Side-chain swaps in a minibinder for leucine-responsive regulatory protein

The target was a leucine-responsive regulatory protein from Alphaproteobacteria, or possibly one domain of it.

Target sequence: MLDSTDTRLLSALQKDAHLTAHQLGEMLNLSPSQAGRRRQRLEAEGYITGYAARLDPLKLGLQVQGFIQVHLGTHGPEQSASFARMVDTRPEITSAWTMTGEADYLLHVYCDDLSALNRLLHQVILPHPAVARVHSQIVMDQLKRDAPLPT

Starting sequence of the 74-residue minibinder: SESLYEKAARLLQLVLRLPPDIYSINIAHYRKDNSFYQKIYLNGSEEPDYVIEADYDKDKAYLYDAKGKVLAIL

Structure prediction before any mutation:
Amino acid sequence: MLDSTDTRLLSALQKDAHLTAHQLGEMLNLSPSQAGRRRQRLEAEGYITGYAARLDPLKLGLQVQGFIQVHLGTHGPEQSASFARMVDTRPEITSAWTMTGEADYLLHVYCDDLSALNRLLHQVILPHPAVARVHSQIVMDQLKRDAPLPT
Amino acid sequence: SESLYEKAARLLQLVLRLPPDIYSINIAHYRKDNSFYQKIYLNGSEEPDYVIEADYDKDKAYLYDAKGKVLAIL
Repeated sequence: MLDSTDTRLLSALQKDAHLTAHQLGEMLNLSPSQAGRRRQRLEAEGYITGYAARLDPLKLGLQVQGFIQVHLGTHGPEQSASFARMVDTRPEITSAWTMTGEADYLLHVYCDDLSALNRLLHQVILPHPAVARVHSQIVMDQLKRDAPLPT
Repeated sequence: SESLYEKAARLLQLVLRLPPDIYSINIAHYRKDNSFYQKIYLNGSEEPDYVIEADYDKDKAYLYDAKGKVLAIL
């Protein structure tokens, strides 16, 4: 069960994972040992699942961000597994979800440019035997990114 | 030197730069005969505002407006 100090600790860590137990203690009116124990408990209980760097896609040369909606024409465990294996092979696809509604899958992609996006769509996704229809949406502007989860 | 996929991407790039008030882009992708097509729907249009056809036989990409008029060939 989270108390209000736990939620404040989680909020702070989502903004800066490099905070020390001393810094967390100062922010939360806790001793460093109290802050450290809370952090370790939240990690052990799975509220904190890990830590990772956030990168700037443009500085990496990833000029195009898009979403791809995929409708499968043939449904079944083998076709779904085959499509999922293809998704796992593509580093351009950074997230993928099964969806309710008309599309079966939503893919979040980063590509170097529009030519790379076209190759992914027309050389990889559309030719897959399970795929019937594909729609893409190109991100024009990302108005909000990497906001902390509400706590 | 320039592949058909690169030609189609250049046409798409032109479409994305033309209208000043684009806030939504949806593209339907499909293959028919020996071509691939991109139907481009801007700002929630019910009909395509543009179509790109990339013809493997001719090694050419065509940009069409909503009425089917050819706007560019690469």

The site on the target combined a helical stretch from Leu114 to Gln123, a strand from Val134 to Ile138, and the loop residues Leu126, Pro127 and Met140. The binder laid its first helix against the helical stretch and paired its first strand with the target's strand, while its second strand reached Asn118 and His122. Throughout, residues numbered above 100 belong to the target, and all others to the binder.

All structures and changes in binding described here were computed by a model, and none was measured. Each mutant was compared with the parent sequence, meaning the best design up to that point, and its swaps were carried forward only if it ranked higher.

1. A9L enlarged Ala9, which sat in the binder's first helix against the target's Leu114 and Ser115. With this swap, predicted binding suffered. The model could not place the mutant on the target with confidence, so there were no new contacts to inspect. Alanine lets helices approach closely, and leucine probably needed more room than this spot offered.

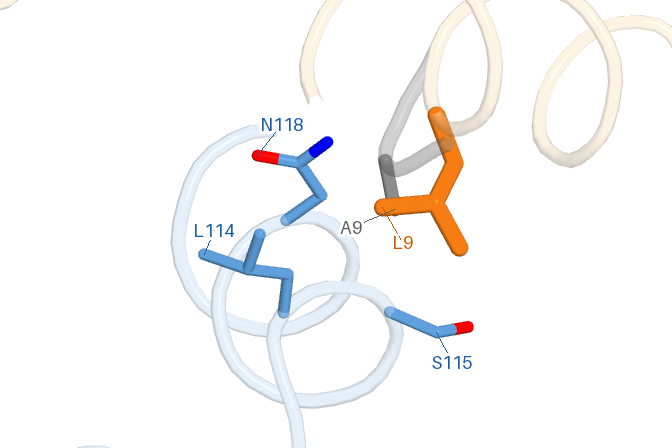
The A9L swap beside target Leu114, Ser115 and Asn118, with the old side chain in gray, the new one in orange and the target's residues in blue. Each close-up shows one of several predicted models, with close polar atoms joined by dashes; the text follows the consensus of the predictions, so the two can differ.

2. Q13Y/F36M/Q38R changed Gln13, which rested on Leu114 from the first helix, and two residues of the second strand: Phe36, which lay against His122, and Gln38, which hydrogen-bonded to Asn118. For this combination, the model expected binding to fall. No reliable arrangement of the complex emerged, and this mutant alone could not show which swap was responsible.

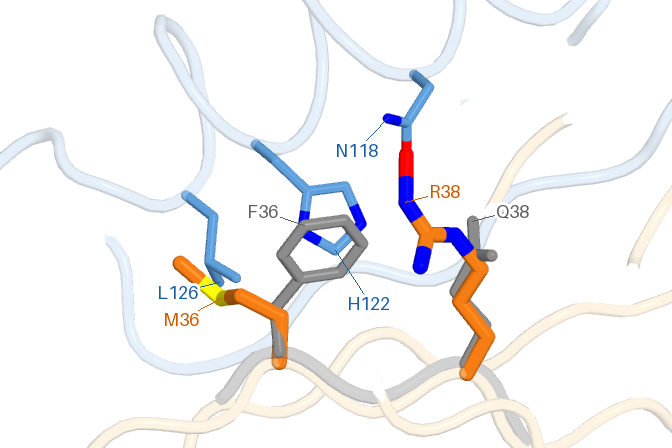
The Q38R and F36M swaps with target Asn118, His122 and Leu126.

3. E6Q removed the charge from Glu6, a first-helix residue that only grazed Ser115 and Arg119. I'd call it neutral for predicted binding, and the parent sequence stayed as it was. Gln6 kept a faint contact with Ser115. Any attraction between the glutamate and the target's arginine apparently counted for little.

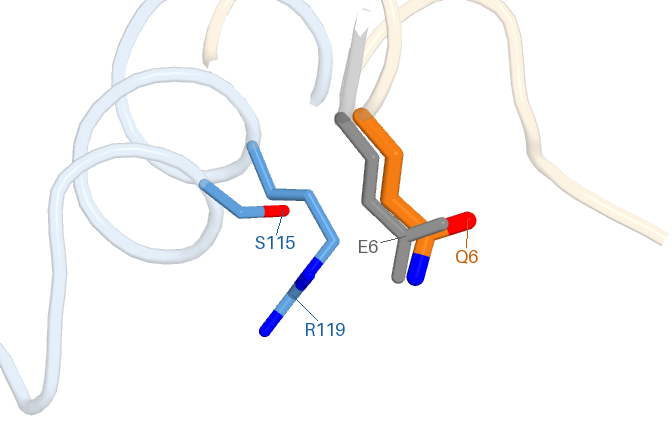
The E6Q swap near target Ser115 and Arg119.

4. Q38R, now on its own, replaced the second-strand glutamine that hydrogen-bonded to Asn118. Binding suffered in the prediction, and the model found no dependable placement for the binder. Arginine is longer than glutamine and positively charged, so it may have fitted poorly where a neutral amide had met another amide. This swap could have accounted for the loss in mutant 2, although that did not clear the other two.

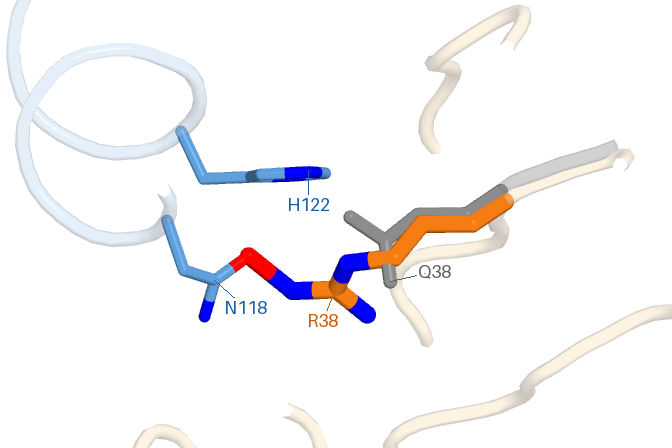
The Q38R swap with target Asn118 and His122.

5. Q13H put a ring in place of the helical glutamine that leaned on Leu114. For Q13H, the model expected binding to hold, and the swap was not kept. His13 only brushed Leu114. Elsewhere, the binder's Tyr5 gained a hydrogen bond to Gln123 but lost its backbone hydrogen bond to Asn118 and its contact with His122. These shifts were either minor or roughly cancelled.

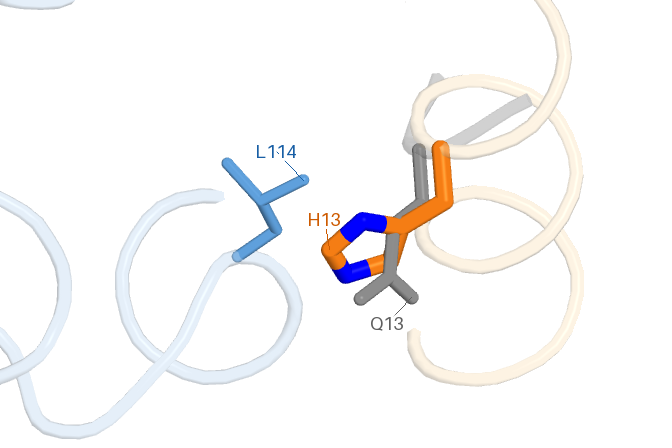
The Q13H swap beside target Leu114.

6. F36N exchanged the second-strand phenyl ring lying against His122 for a small polar amide. I'd call this one neutral for modelled binding, so Phe36 stayed. Asn36 still touched His122 and also hydrogen-bonded to it, while the binder's Tyr5 and His29 no longer pressed against that histidine and Ala28 lost touch with His135. The new hydrogen bond may have offset the looser packing.

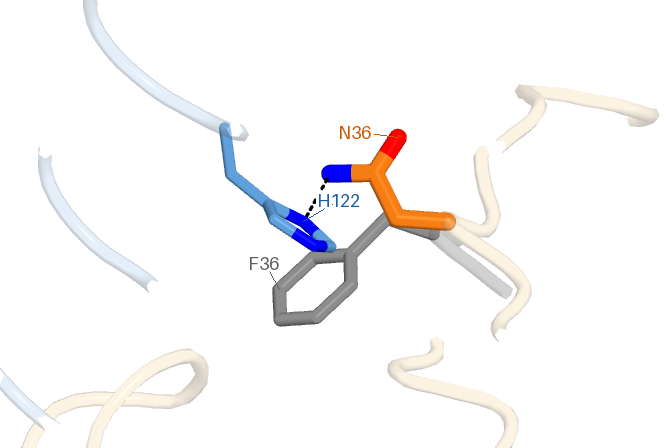
The F36N swap beside target His122.

7. I22F placed an aromatic ring at Ile22, a binder loop residue in contact with Met140. Predicted binding was essentially unaffected, and the parent sequence stood. Phe22 also met Met140, but the binder's Ile25 lost its contact with that methionine. The larger side chain seemed to redistribute hydrophobic contact without adding any benefit.

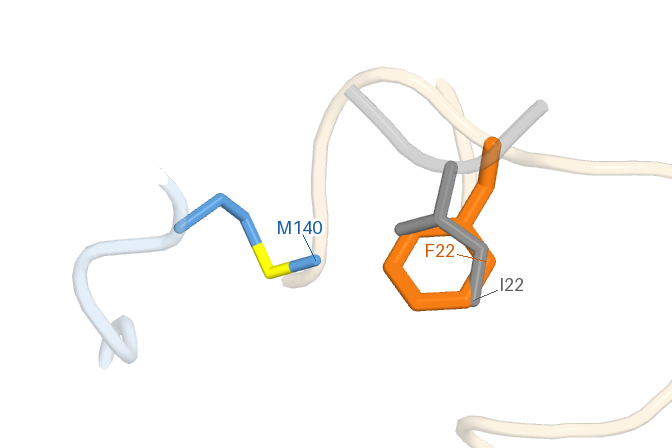
The I22F swap beside target Met140.

8. Y5E put an acid near the start of the first helix, where Tyr5 had lain against Arg119, His122 and Gln123 and made a backbone hydrogen bond to Asn118. For Y5E, the model expected binding to rise, and this mutant became the parent sequence. Glu5 kept the backbone bond, sat against Asn118, Arg119 and Gln123, and hydrogen-bonded to Gln123, giving up His122. That polar fit, perhaps aided by a negative charge near Arg119, may explain the gain. The Gln123 bond was no guarantee, however, since it had also appeared in mutant 5.

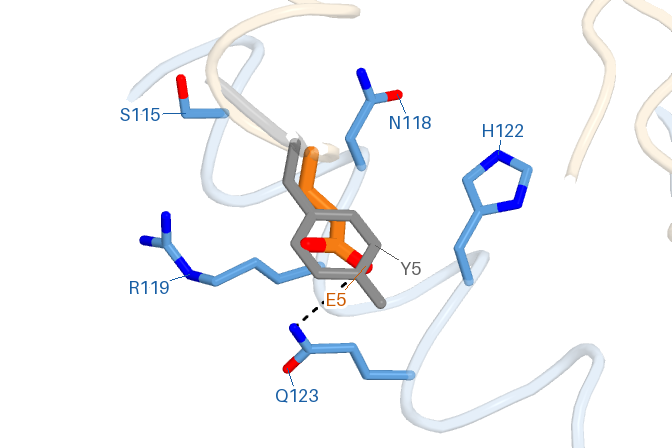
The Y5E swap among target Ser115, Asn118, Arg119, His122 and Gln123.

9. F36P introduced proline into the second strand, at the phenylalanine that touched His122. I'd call it a loser for predicted binding. Pro36 still reached His122, and the binder's Gln38 even gained a hydrogen bond to that residue, so the contacts did not explain the drop. Proline lacks a backbone amide hydrogen and restricts the chain's shape, which may have strained the strand.

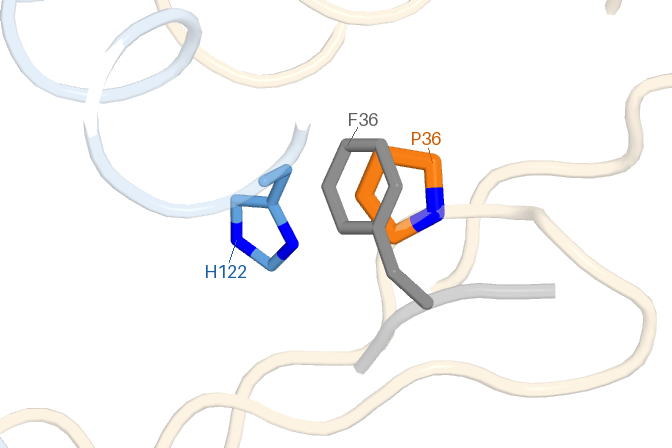
The F36P swap beside target His122.

10. A9M put a long, flexible side chain at the helical alanine facing Leu114 and Ser115. Here computed binding suffered badly, and the model gave no trustworthy picture of the complex. Methionine can bend in ways that leucine cannot, so a loss with both suggested that there was simply too little space.

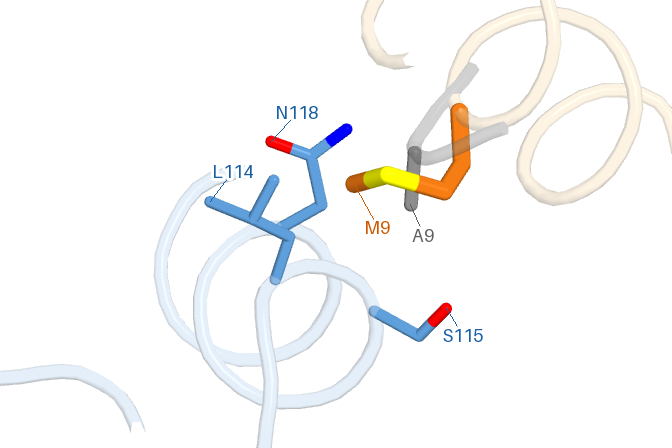
The A9M swap with target Leu114, Ser115 and Asn118.

11. A9R/I27G/Y30Q altered the same alanine along with two first-strand residues. Ile27 had shared a backbone-to-backbone hydrogen bond with Ser136, and Tyr30 had skimmed Leu126. For this trio, the model expected binding to fall steeply, and it could not settle on a bound position. Arginine probably crowded position 9, and glycine may have made the pairing strand too flexible, but the effects could not be separated.

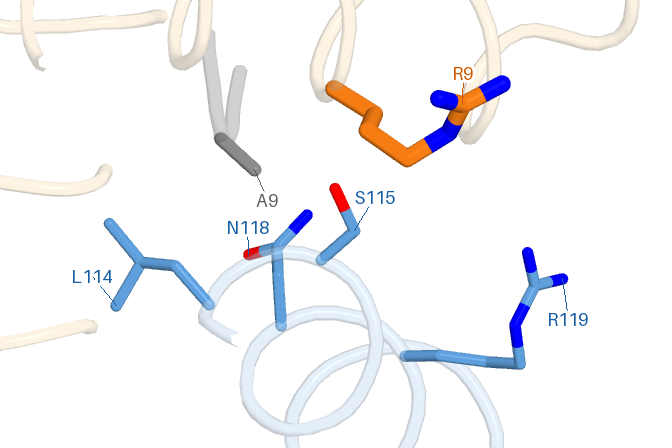
The A9R swap with target Leu114, Ser115, Asn118 and Arg119.

12. A9H/H29V/Y37I combined a swap at Ala9, next to Leu114 and Ser115, with one in each of the first two strands. His29 had nestled among Leu121, His122, Val134, His135 and Ser136, hydrogen-bonding to His122 and Ser136 and pairing its backbone with Val134. Tyr37 had made only glancing contact with His122. I'd call the set a heavy loser for predicted binding, and it yielded no credible bound structure. Valine could not supply histidine's side-chain hydrogen bonds, but added bulk at position 9 might have been damaging enough by itself.

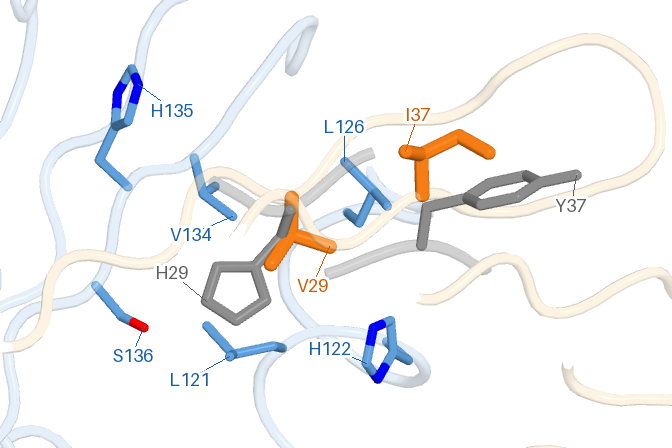
The H29V and Y37I swaps with target Leu121, His122, Leu126, Val134, His135 and Ser136.

13. Q13A trimmed the helical glutamine resting on Leu114 down to a methyl group. Modelled binding was about the same, so Gln13 remained. Ala13 hardly reached Leu114. Taken with Q13H, this suggested that close contact from position 13 contributed little.

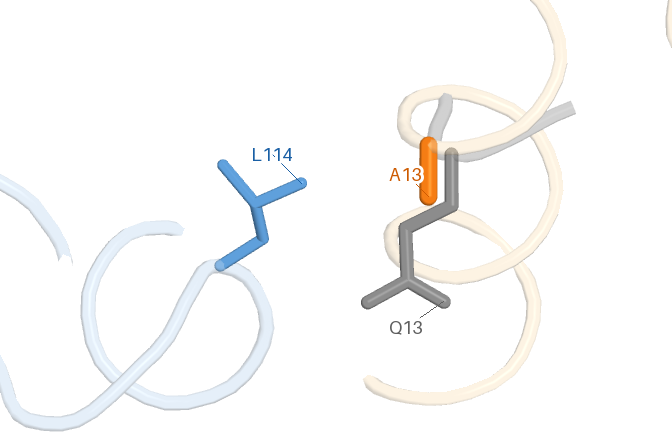
The Q13A swap beside target Leu114.

14. R31H replaced Arg31, a first-strand residue that lay against the target's loop at Leu126. For R31H, the model expected binding to rise sharply, and the swap joined Y5E in the parent sequence. His31 kept the Leu126 contact while also touching and hydrogen-bonding to His122. The binder's Gln38 gained a hydrogen bond to His122 as well, though Ala28 lost contact with His135. A compact ring with polar nitrogens seemed well suited to bridging the target's helix and loop.

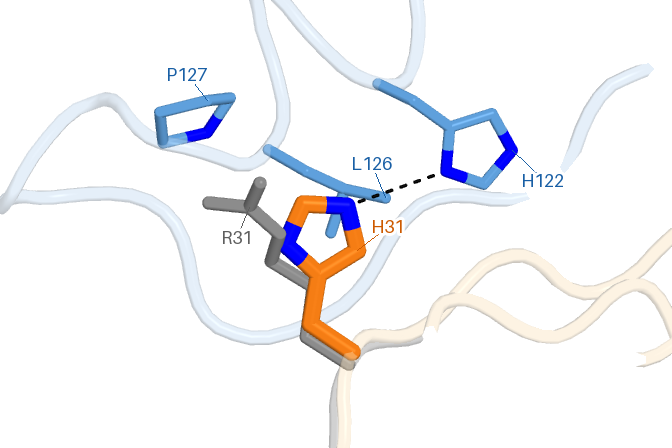
The R31H swap with target His122, Leu126 and Pro127.

15. H31L put a purely hydrophobic side chain at the histidine that touched Leu126 and hydrogen-bonded to His122. I'd call it a loser by a wide margin in the prediction. Leu31 held on to Leu126 alone. Gln38 now touched His122 without hydrogen-bonding to it, His29 no longer pressed against His122, and Ile25 lost contact with Ile138. Arginine and leucine had both reached Leu126, so histidine's advantage most likely came from engaging His122.

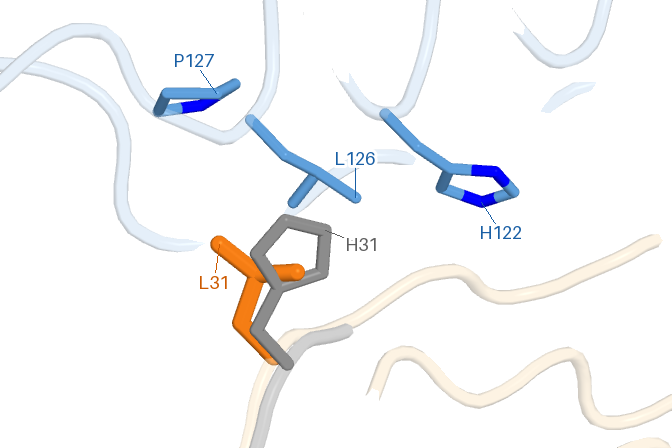
The H31L swap with target His122, Leu126 and Pro127.

16. E5Y/L16F/P19N restored tyrosine where Glu5 had met Asn118, Arg119 and Gln123. It also enlarged Leu16, a first-helix residue that by then only grazed Leu114, and replaced Pro19, a loop residue with no lasting target contact. With these swaps, predicted binding improved, and all three entered the parent sequence. Tyr5 reproduced the glutamate's contacts, including the Gln123 hydrogen bond it had lacked at the start. Phe16 lightly touched Leu114 and Ile138, and Asn19 found no steady partner. Elsewhere, Glu6 settled against Ser115 and Ala28 regained His135, while Ile25 lost Met140. The binder may have seated itself a little differently, but no single swap could take the credit, and the result did not show that tyrosine beat glutamate.

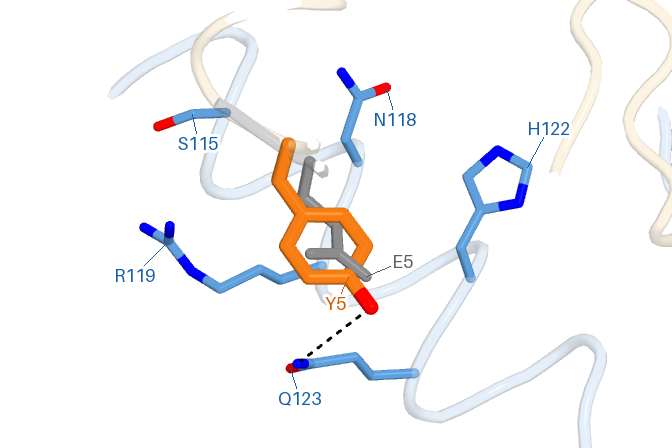
The E5Y swap among target Ser115, Asn118, Arg119, His122 and Gln123.

17. F36I set a branched aliphatic side chain in place of the second-strand ring against His122. For F36I, the model expected binding to fall. Ile36 still touched His122, but the binder's Glu6 lost its contact with Ser115, a distant change that hardly explained the result. Since asparagine had been tolerated in an earlier parent sequence and proline had not, a side chain ending in a flat group may fit best against the target's histidine.

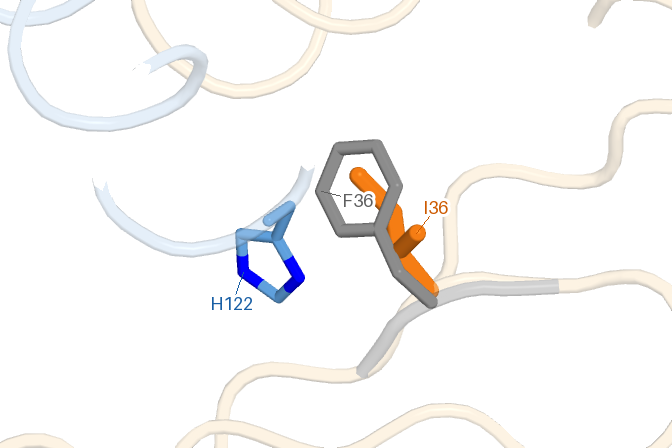
The F36I swap beside target His122.

The best design overall was mutant 16, which differed from the start by L16F/P19N/R31H, position 5 having returned to tyrosine. Its predicted binding was far better than that of the starting design, and its interface was modelled with confidence.

Final sequence: SESLYEKAARLLQLVFRLNPDIYSINIAHYHKDNSFYQKIYLNGSEEPDYVIEADYDKDKAYLYDAKGKVLAIL

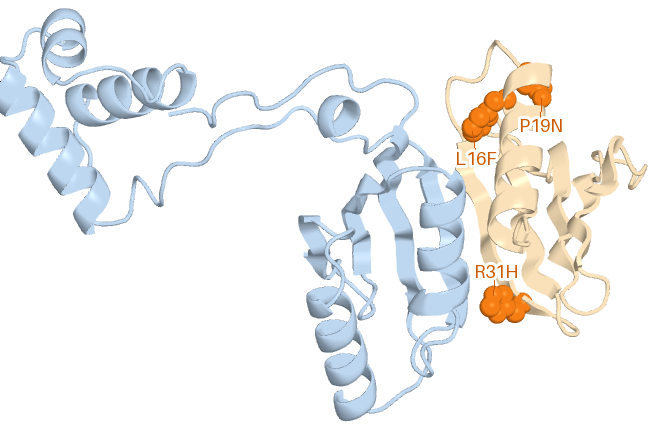
The whole final complex, with the target in pale blue, the binder in pale orange and the side chains that differ from the start as orange spheres.

The predictions favored a binder that paired a strand with the target's Val134 and Ser136 and surrounded His122 with hydrogen-bonding partners. The clearest preference was for histidine at binder position 31, which in the final design reached His122, Leu126 and Pro127. Glutamine at 38 linked Asn118 and His122. His29 joined the target's helix to its strand, although neither it nor Ile27 was ever changed alone. Position 36 accepted phenylalanine or asparagine.

Along the binder's helix, the predictions favored a small alanine at 9 against Leu114 and Ser115, and at 5 a side chain able to hydrogen-bond to Gln123, as glutamate and tyrosine both did. Hydrophobic Leu12, Ile22 and Ile25 covered the target's Leu114, Met140 and Ile138, respectively, and positions 6, 13 and 22 tolerated the single swaps tried. The choices to avoid, by these predictions, were a bulky residue at 9, arginine at 38, proline or isoleucine at 36, and a side chain at 31 that gave up the hydrogen bond to the target's His122.